Engineer: The target is a phage protein from Lactobacillaceae, possibly one domain of it: MNNETATAMLNDETERVAIKDALRESALGYGDKLETPAAIDVIRDHENNLMDVYAQRQGDNYRVGFKTSTGYNWLTTVGRSELTKEASHEN

The starting nanobody, numbered sequentially rather than by an antibody scheme, is: EVQLVESGGGLVQPGGSLRLSCVGSGRLFRFMDIGWYRQAPGQEPEFLARITAFGSAEYADSVKGRFTISRDLAKSTVYLQMDYLKPEDTAVYYCNARRPLRGEEAWGQGTQVTVSS

Folding the sequences together gives this model.
């Protein structure tokens, strides 16, 4: 899967809302502070395979991507300001 | 792909305690919200408690202070500790796993809890 397609998957409207929710829960102290990369969510690729979504804090941002055999492929970011605008949890 | 196996139900006297377990399989389980529901004969299903993948918990008012939900990620298990049980807690208890926004959901088979002298 190329970077253009992988970036589009992470920025899909539904997926991005879910990723922000996972980051927000981590930032509230219930999960990892993300000083080192950690899996925060799982999404499905176009062939319905599960792919772990990794994030790591970088100052006022979180970088988001996928794990590779040699490290991580960081494809998009979420700013801390995007996490304070709403808390979107289904009950 | 996600399967849930419940255990820990049984017969207990009023004022007693039980701990229910929900063991999950499959890779999605650790990222799912896990909830407990119950249904007594002739009643509508009732939400009891839910815990997120990150450990945030919420409770129905009817059980707050008596029931505690917890999660052990290493054992792929969610627990419902039930204290100060009353006859009106008698029901079949169901574990539910759900991913918000994405529609993935699984239910356990249910475990009977009977509170009676």
């Amino acid at each position: 899967m190329n970077n253009e397609t992988a970036t589009a998957m992470l920025n899909d409207e539904t997926e991005r809302v879910a990723i922000k929710d996972a980051l927000r829960e981590s930032a509230l102290g219930y999960g990892d502070k993300l000083e080192t990369p950690a899996a925060i969510d799982v999404i499905r690729d176009h062939e319905n395979n599960l792919m772990d979504v990794y994030a790591q804090r970088q100052g006022d941002n979180y970088r988001v991507g996928f794990k590779t055999s040699t490290g991580y492929n960081w494809l998009t970011t979420v700013g801390r300001s995007e996490l304070t605008k709403e808390a979107s949890h289904e009950n | 792909e996600v399967q849930l196996v419940e255990s820990g139900g049984g017969l207990v006297q009023p004022g007693g305690s039980l701990r229910l377990s929900c063991v999950g399989s499959g890779r999605l389980f650790r990222f799912m919200d896990i909830g407990w529901y119950r249904q007594a004969p002739g009643q509508e299903p009732e939400f009891l408690a839910r815990i997120t993948a990150f450990g945030s918990a919420e409770y129905a008012d009817s059980v707050k202070g008596r029931f505690t939900i917890s999660r052990d990620l290493a054992k792929s298990t969610v627990y419902l500790q039930m204290d100060y049980l009353k006859p009106e807690d008698t029901a079949v208890y169901y574990c539910n796993a759900r991913r918000p926004l994405r529609g993935e959901e699984a239910w356990g088979q249910g475990t009977q809890v009977t509170v009676s002298s």

How does it sit?

Analyst: All structures and outcomes here are computed rather than measured. In CDR1, R27 pairs with target D52, and F31 lies against the target strand A39 to V42. In CDR2, T52 and F54 meet the target helix around E25. In CDR3, R99 and R102 form salt bridges to target D41, E104 pairs with target R44, and L101 rests on target V17 and A18.

Engineer: So if I introduce F31→W + S56→N, does binding go down?

Analyst: No, predicted binding goes up, making this the best design so far. W31 covers the same strand with a larger ring. N56 trades packing on target Y30 for target L28 and hydrogen-bonds to target E25 and the G29 backbone. Binder T52 loses its bond to E25, and binder L28 eases off target V42. Either mutation could explain the gain.

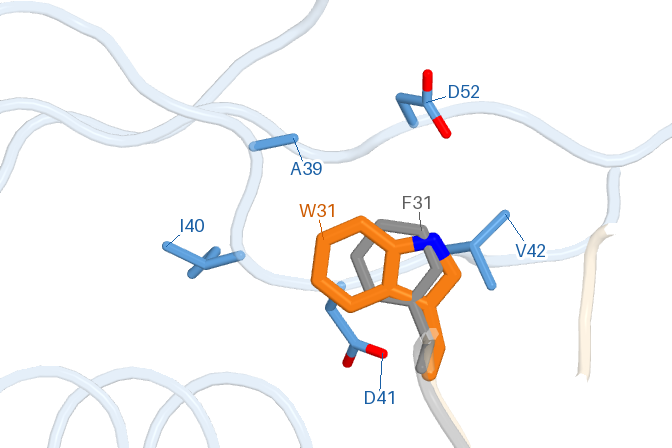
F31→W beside target A39 to V42 and D52, with the old side chain gray, the new one orange and target residues blue. Here and below, any dashes link polar atoms that lie close in one sampled model; the text goes by what most predictions agree on, which may be fewer bonds.

Engineer: With those carried forward, does G55→I + R102→P reduce binding to the target?

Analyst: Yes, predicted binding falls sharply, and no reliable pose emerges. G55 only grazes target Y30, whereas R102 bridges target E15 and D41. Proline removes that charge and constrains the backbone, though replacing a flexible glycine may also hurt.

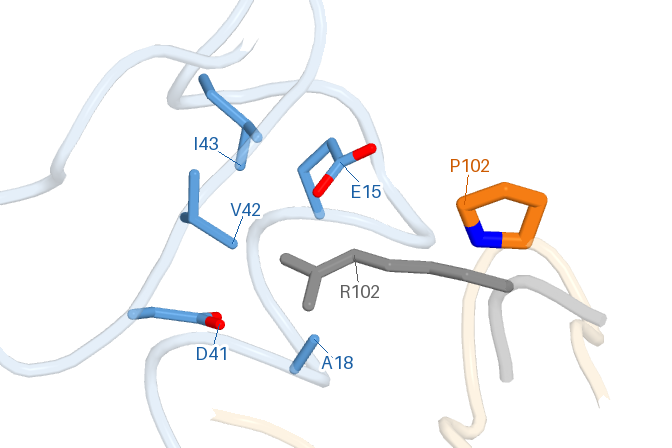
R102→P overlaid on the earlier pose, near target E15 and D41.

Engineer: How does F54→I + N56→M change affinity?

Analyst: The prediction is far lower affinity. F54 touches target A22, E25, S26 and I40, while isoleucine keeps only E25. M56 loses asparagine's hydrogen bonds and finds no lasting contact. The broad ring and the polar group may both matter.

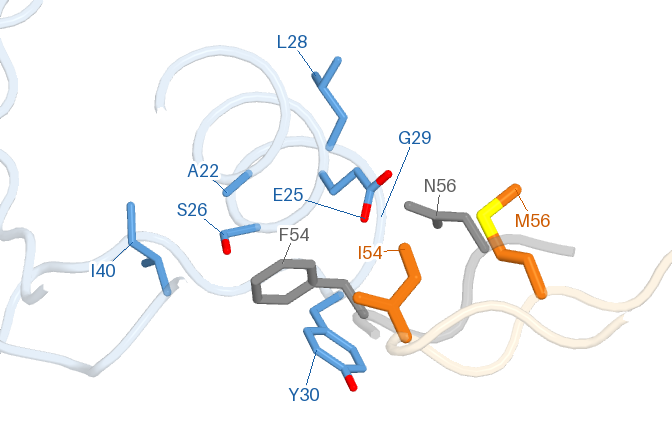
F54→I + N56→M among target A22, E25, S26, G29 and I40.

Engineer: If I introduce R99→H + R102→P, does binding drop?

Analyst: Yes, it is predicted to drop steeply. The candidate cannot be placed with confidence. Both arginines pair with target D41, and neither proline nor a short, mostly neutral histidine is likely to replace that attraction.

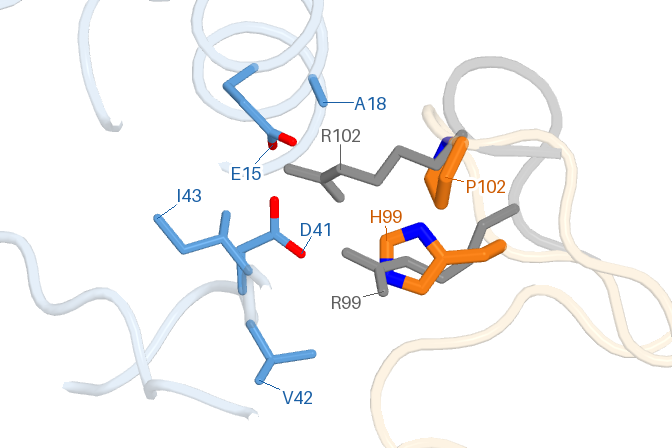
R99→H + R102→P overlaid on the earlier pose, near target E15, D41 and V42.

Engineer: Does A53→Y + R99→V reduce binding?

Analyst: Yes, modelled binding is much weaker, with the pose uncertain. Valine cannot reproduce R99's salt bridge to target D41 or its hydrogen bond to the target V42 backbone. Tyrosine may also crowd the spot where A53 skims target Y30.

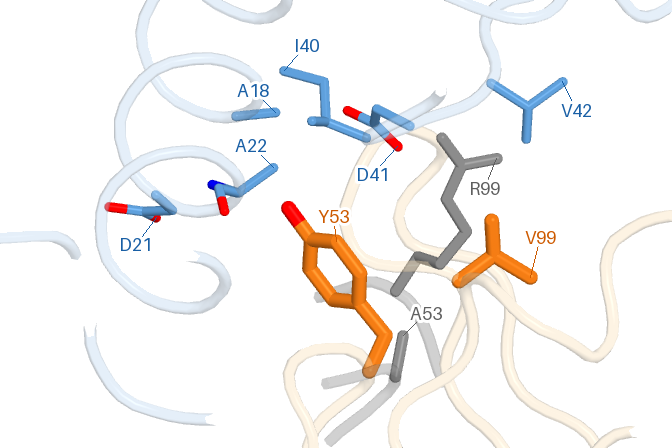
A53→Y + R99→V overlaid on the earlier pose, near target A22, I40 and D41.

Engineer: What does A53→G + R102→A do to affinity?

Analyst: It greatly lowers predicted affinity and leaves no dependable pose. A53 has little contact to lose, so I suspect R102's missing bridges to target E15 and D41, this time without proline as a complication. Glycine could also loosen CDR2.

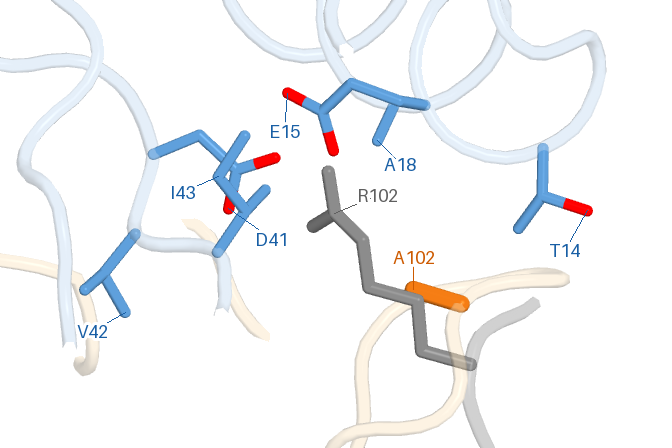
R102→A near target E15, A18 and D41.

Engineer: So with T52→S + R99→H, does binding go down?

Analyst: Yes, computed binding drops a long way, and the placement is unresolved. T52 only brushes target E25 in the best design so far, so losing R99's hold on target D41 and V42 seems the likelier cause.

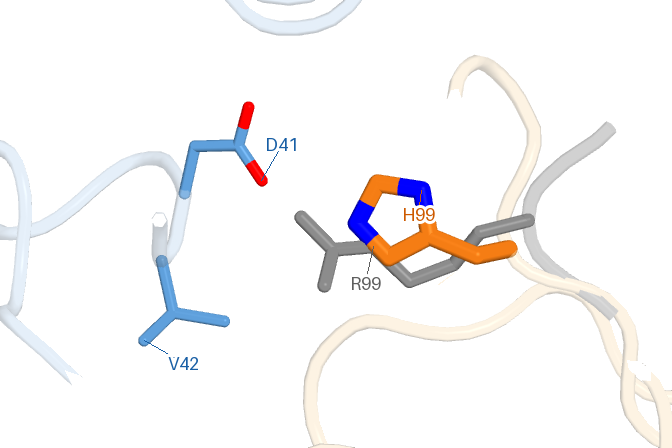
R99→H overlaid on the earlier pose, beside target D41 and V42.

Engineer: Does N56→H + R99→Y weaken binding?

Analyst: Yes, it is predicted to be far weaker. H56 still hydrogen-bonds to target E25 and packs against Y30, but loses the backbone bonds, while F54 leaves target S26. Y99 hydrogen-bonds to target D41 without a salt bridge, suggesting that a neutral donor is a poor substitute for charge.

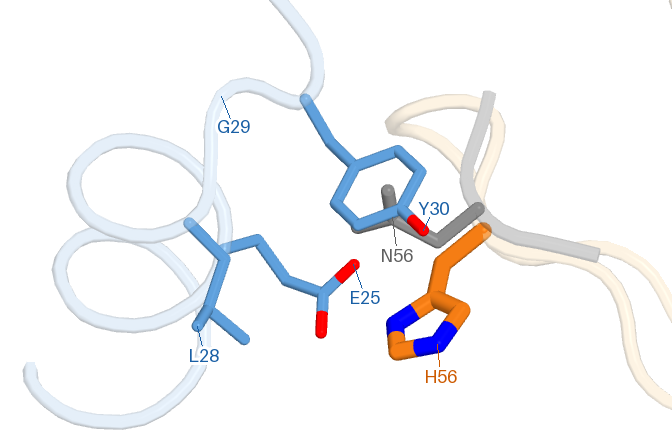
N56→H beside target E25, L28, G29 and Y30.

Engineer: How does R27→M + L28→F change affinity?

Analyst: Expected affinity falls heavily, with no trustworthy pose. Methionine cannot keep R27's salt bridge to target D52. Binder L28 sits lightly against target V42, R44 and L50, where a rigid ring might fit poorly.

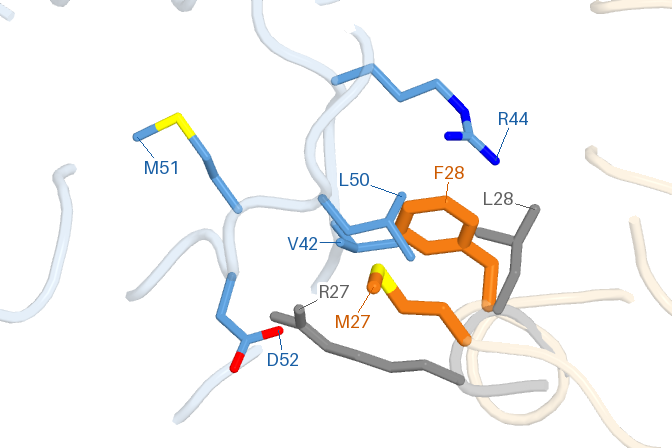
R27→M + L28→F overlaid on the earlier pose, near target V42, L50 and D52.

Engineer: If I make L28→S + T52→S, does binding go down?

Analyst: Yes, predicted binding drops sharply. Yet S28 still skims target V42 and L50, and S52 gains a hydrogen bond to target E25. The contacts don't explain this loss.

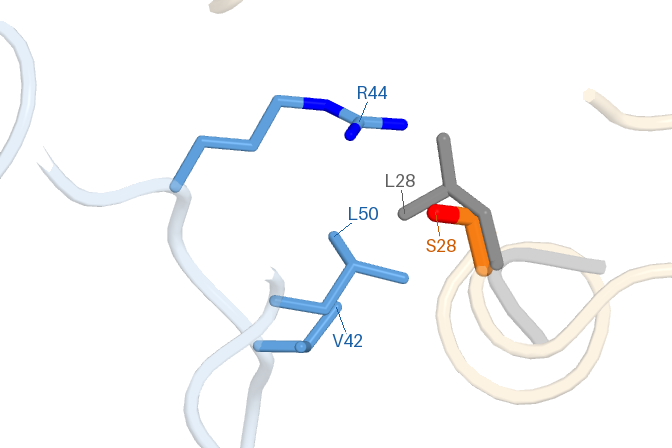
L28→S beside target V42, R44 and L50.

Engineer: Does L28→R + F54→S reduce binding?

Analyst: Yes, modelled binding is greatly reduced, and the candidate has no settled position. Serine removes the ring spanning target A22 and I40, while arginine could bring a repelling charge near target R44.

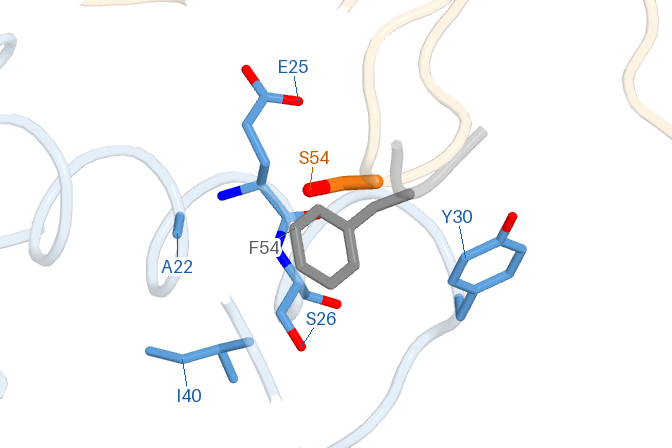
F54→S overlaid on the earlier pose, near target A22, E25 and I40.

Engineer: How does T52→L + L101→M affect affinity?

Analyst: Computed affinity is much lower. M101 keeps target V17 and A18 and adds D21, and R102 gains target I43. But L52 touches target H89 instead of E25, and N56 loses its hydrogen bonds to E25. The extra packing may not repay those polar losses.

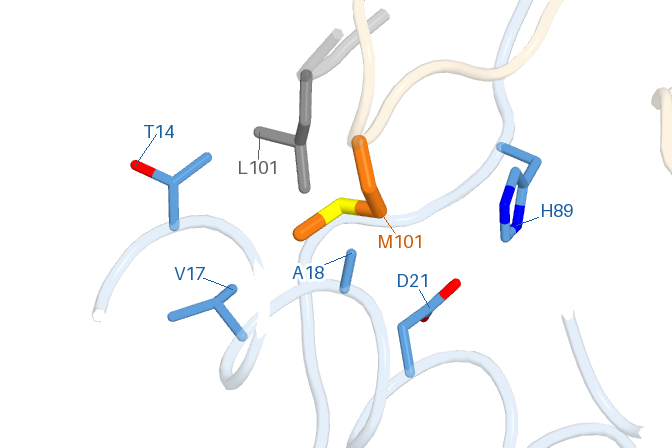
L101→M near target V17, A18, D21 and H89.

Engineer: And if I introduce R99→Y + L101→F, does binding fall?

Analyst: Yes, steeply in the prediction. F101 keeps leucine's contacts and adds target D21. Y99 packs against target V42 and bonds to its backbone, but the salt bridge to target D41 is gone, again pointing to charge.

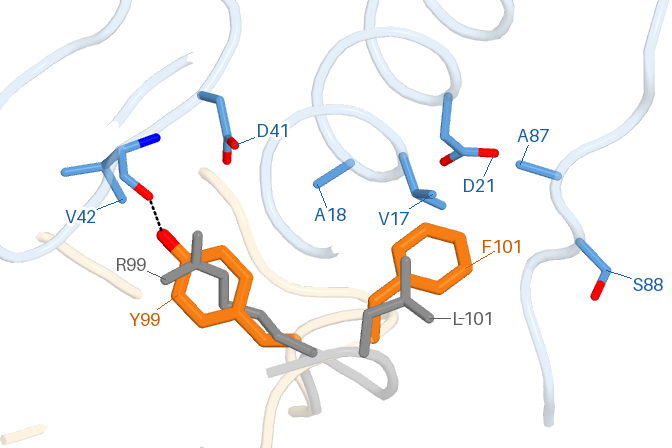
R99→Y + L101→F near target V17, A18, D21, D41 and V42.

Engineer: Does R27→K + N56→S reduce binding?

Analyst: No, it increases predicted binding, and this becomes the best design so far. K27 loses the hydrogen bond to target L50's backbone but keeps the packing there and the bridge to target D52, so lysine's charge seems sufficient. The restored S56 meets target Y30 and hydrogen-bonds to target E25, which T52 also bonds again. F54 trades target S26 for a backbone-to-backbone bond with target G31, though R99 now sits near the like charge of target R44. Neither mutation can take sole credit.

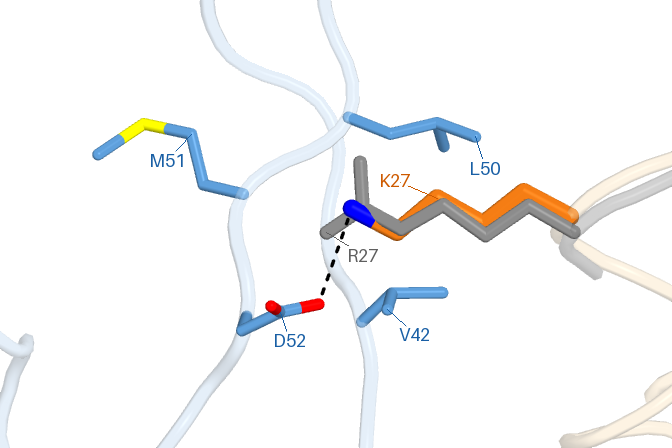
R27→K beside target L50 and D52.

Engineer: Building on that, how does S56→N + L101→N change affinity?

Analyst: It lowers predicted affinity. N56 keeps a bond to target E25 but leaves Y30, and F54 swaps its target G31 bond for packing on S26. N101 exchanges target V17 for A18 and a hydrogen bond to D21, perhaps a poor trade for hydrophobic cover.

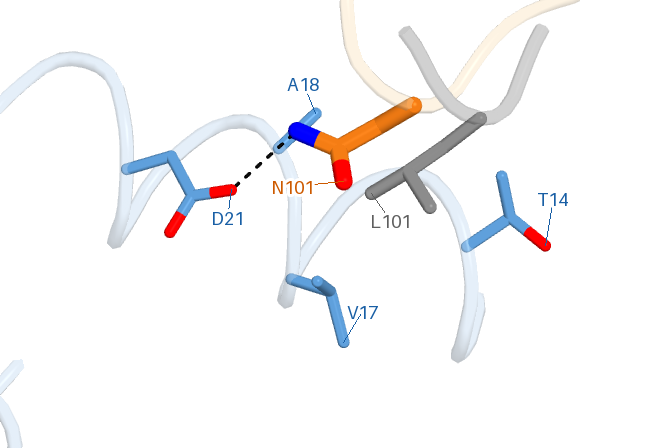
L101→N near target V17, A18 and D21.

Engineer: So if I introduce W31→D + F54→H, does binding go down?

Analyst: Yes, predicted binding plunges, with no convincing pose. Aspartate replaces a broad ring with negative charge near target D41. Histidine is smaller and more polar than F54 and may cover target A22 and I40 less well.

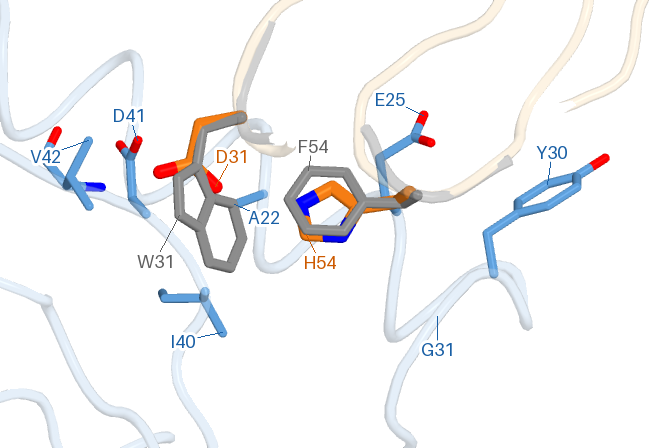
W31→D + F54→H overlaid on the earlier pose, near target A22, E25, I40 and D41.

Engineer: Which design comes out best overall?

Analyst: The one carrying R27→K + F31→W, with position 56 back to serine: EVQLVESGGGLVQPGGSLRLSCVGSGKLFRWMDIGWYRQAPGQEPEFLARITAFGSAEYADSVKGRFTISRDLAKSTVYLQMDYLKPEDTAVYYCNARRPLRGEEAWGQGTQVTVSS

It is predicted to bind far better than the start, with a confidently modelled interface.

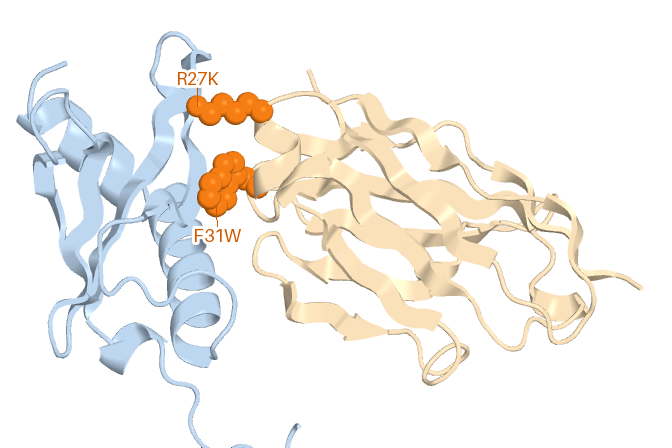
The whole complex, with the target pale blue, the binder pale orange, and the R27→K and F31→W side chains as orange spheres.

Engineer: What does this target want from a binder?

Analyst: The mutations come in pairs, so individual roles are inferred. The predictions favor positive charge facing the target's acids: arginines at binder 99 and 102 for D41 and E15, and lysine or arginine at 27 for D52. They favor aromatic rings at 31 and 54 against the target's strand and helix, and small polar side chains, T52 and S56, beside target E25. The best design also keeps leucines at 28 and 101 on target L50 and V17, and E104, which is never varied, opposite target R44. They argue against neutralizing the positive charges, shrinking the rings, or giving up polar contacts for extra bulk.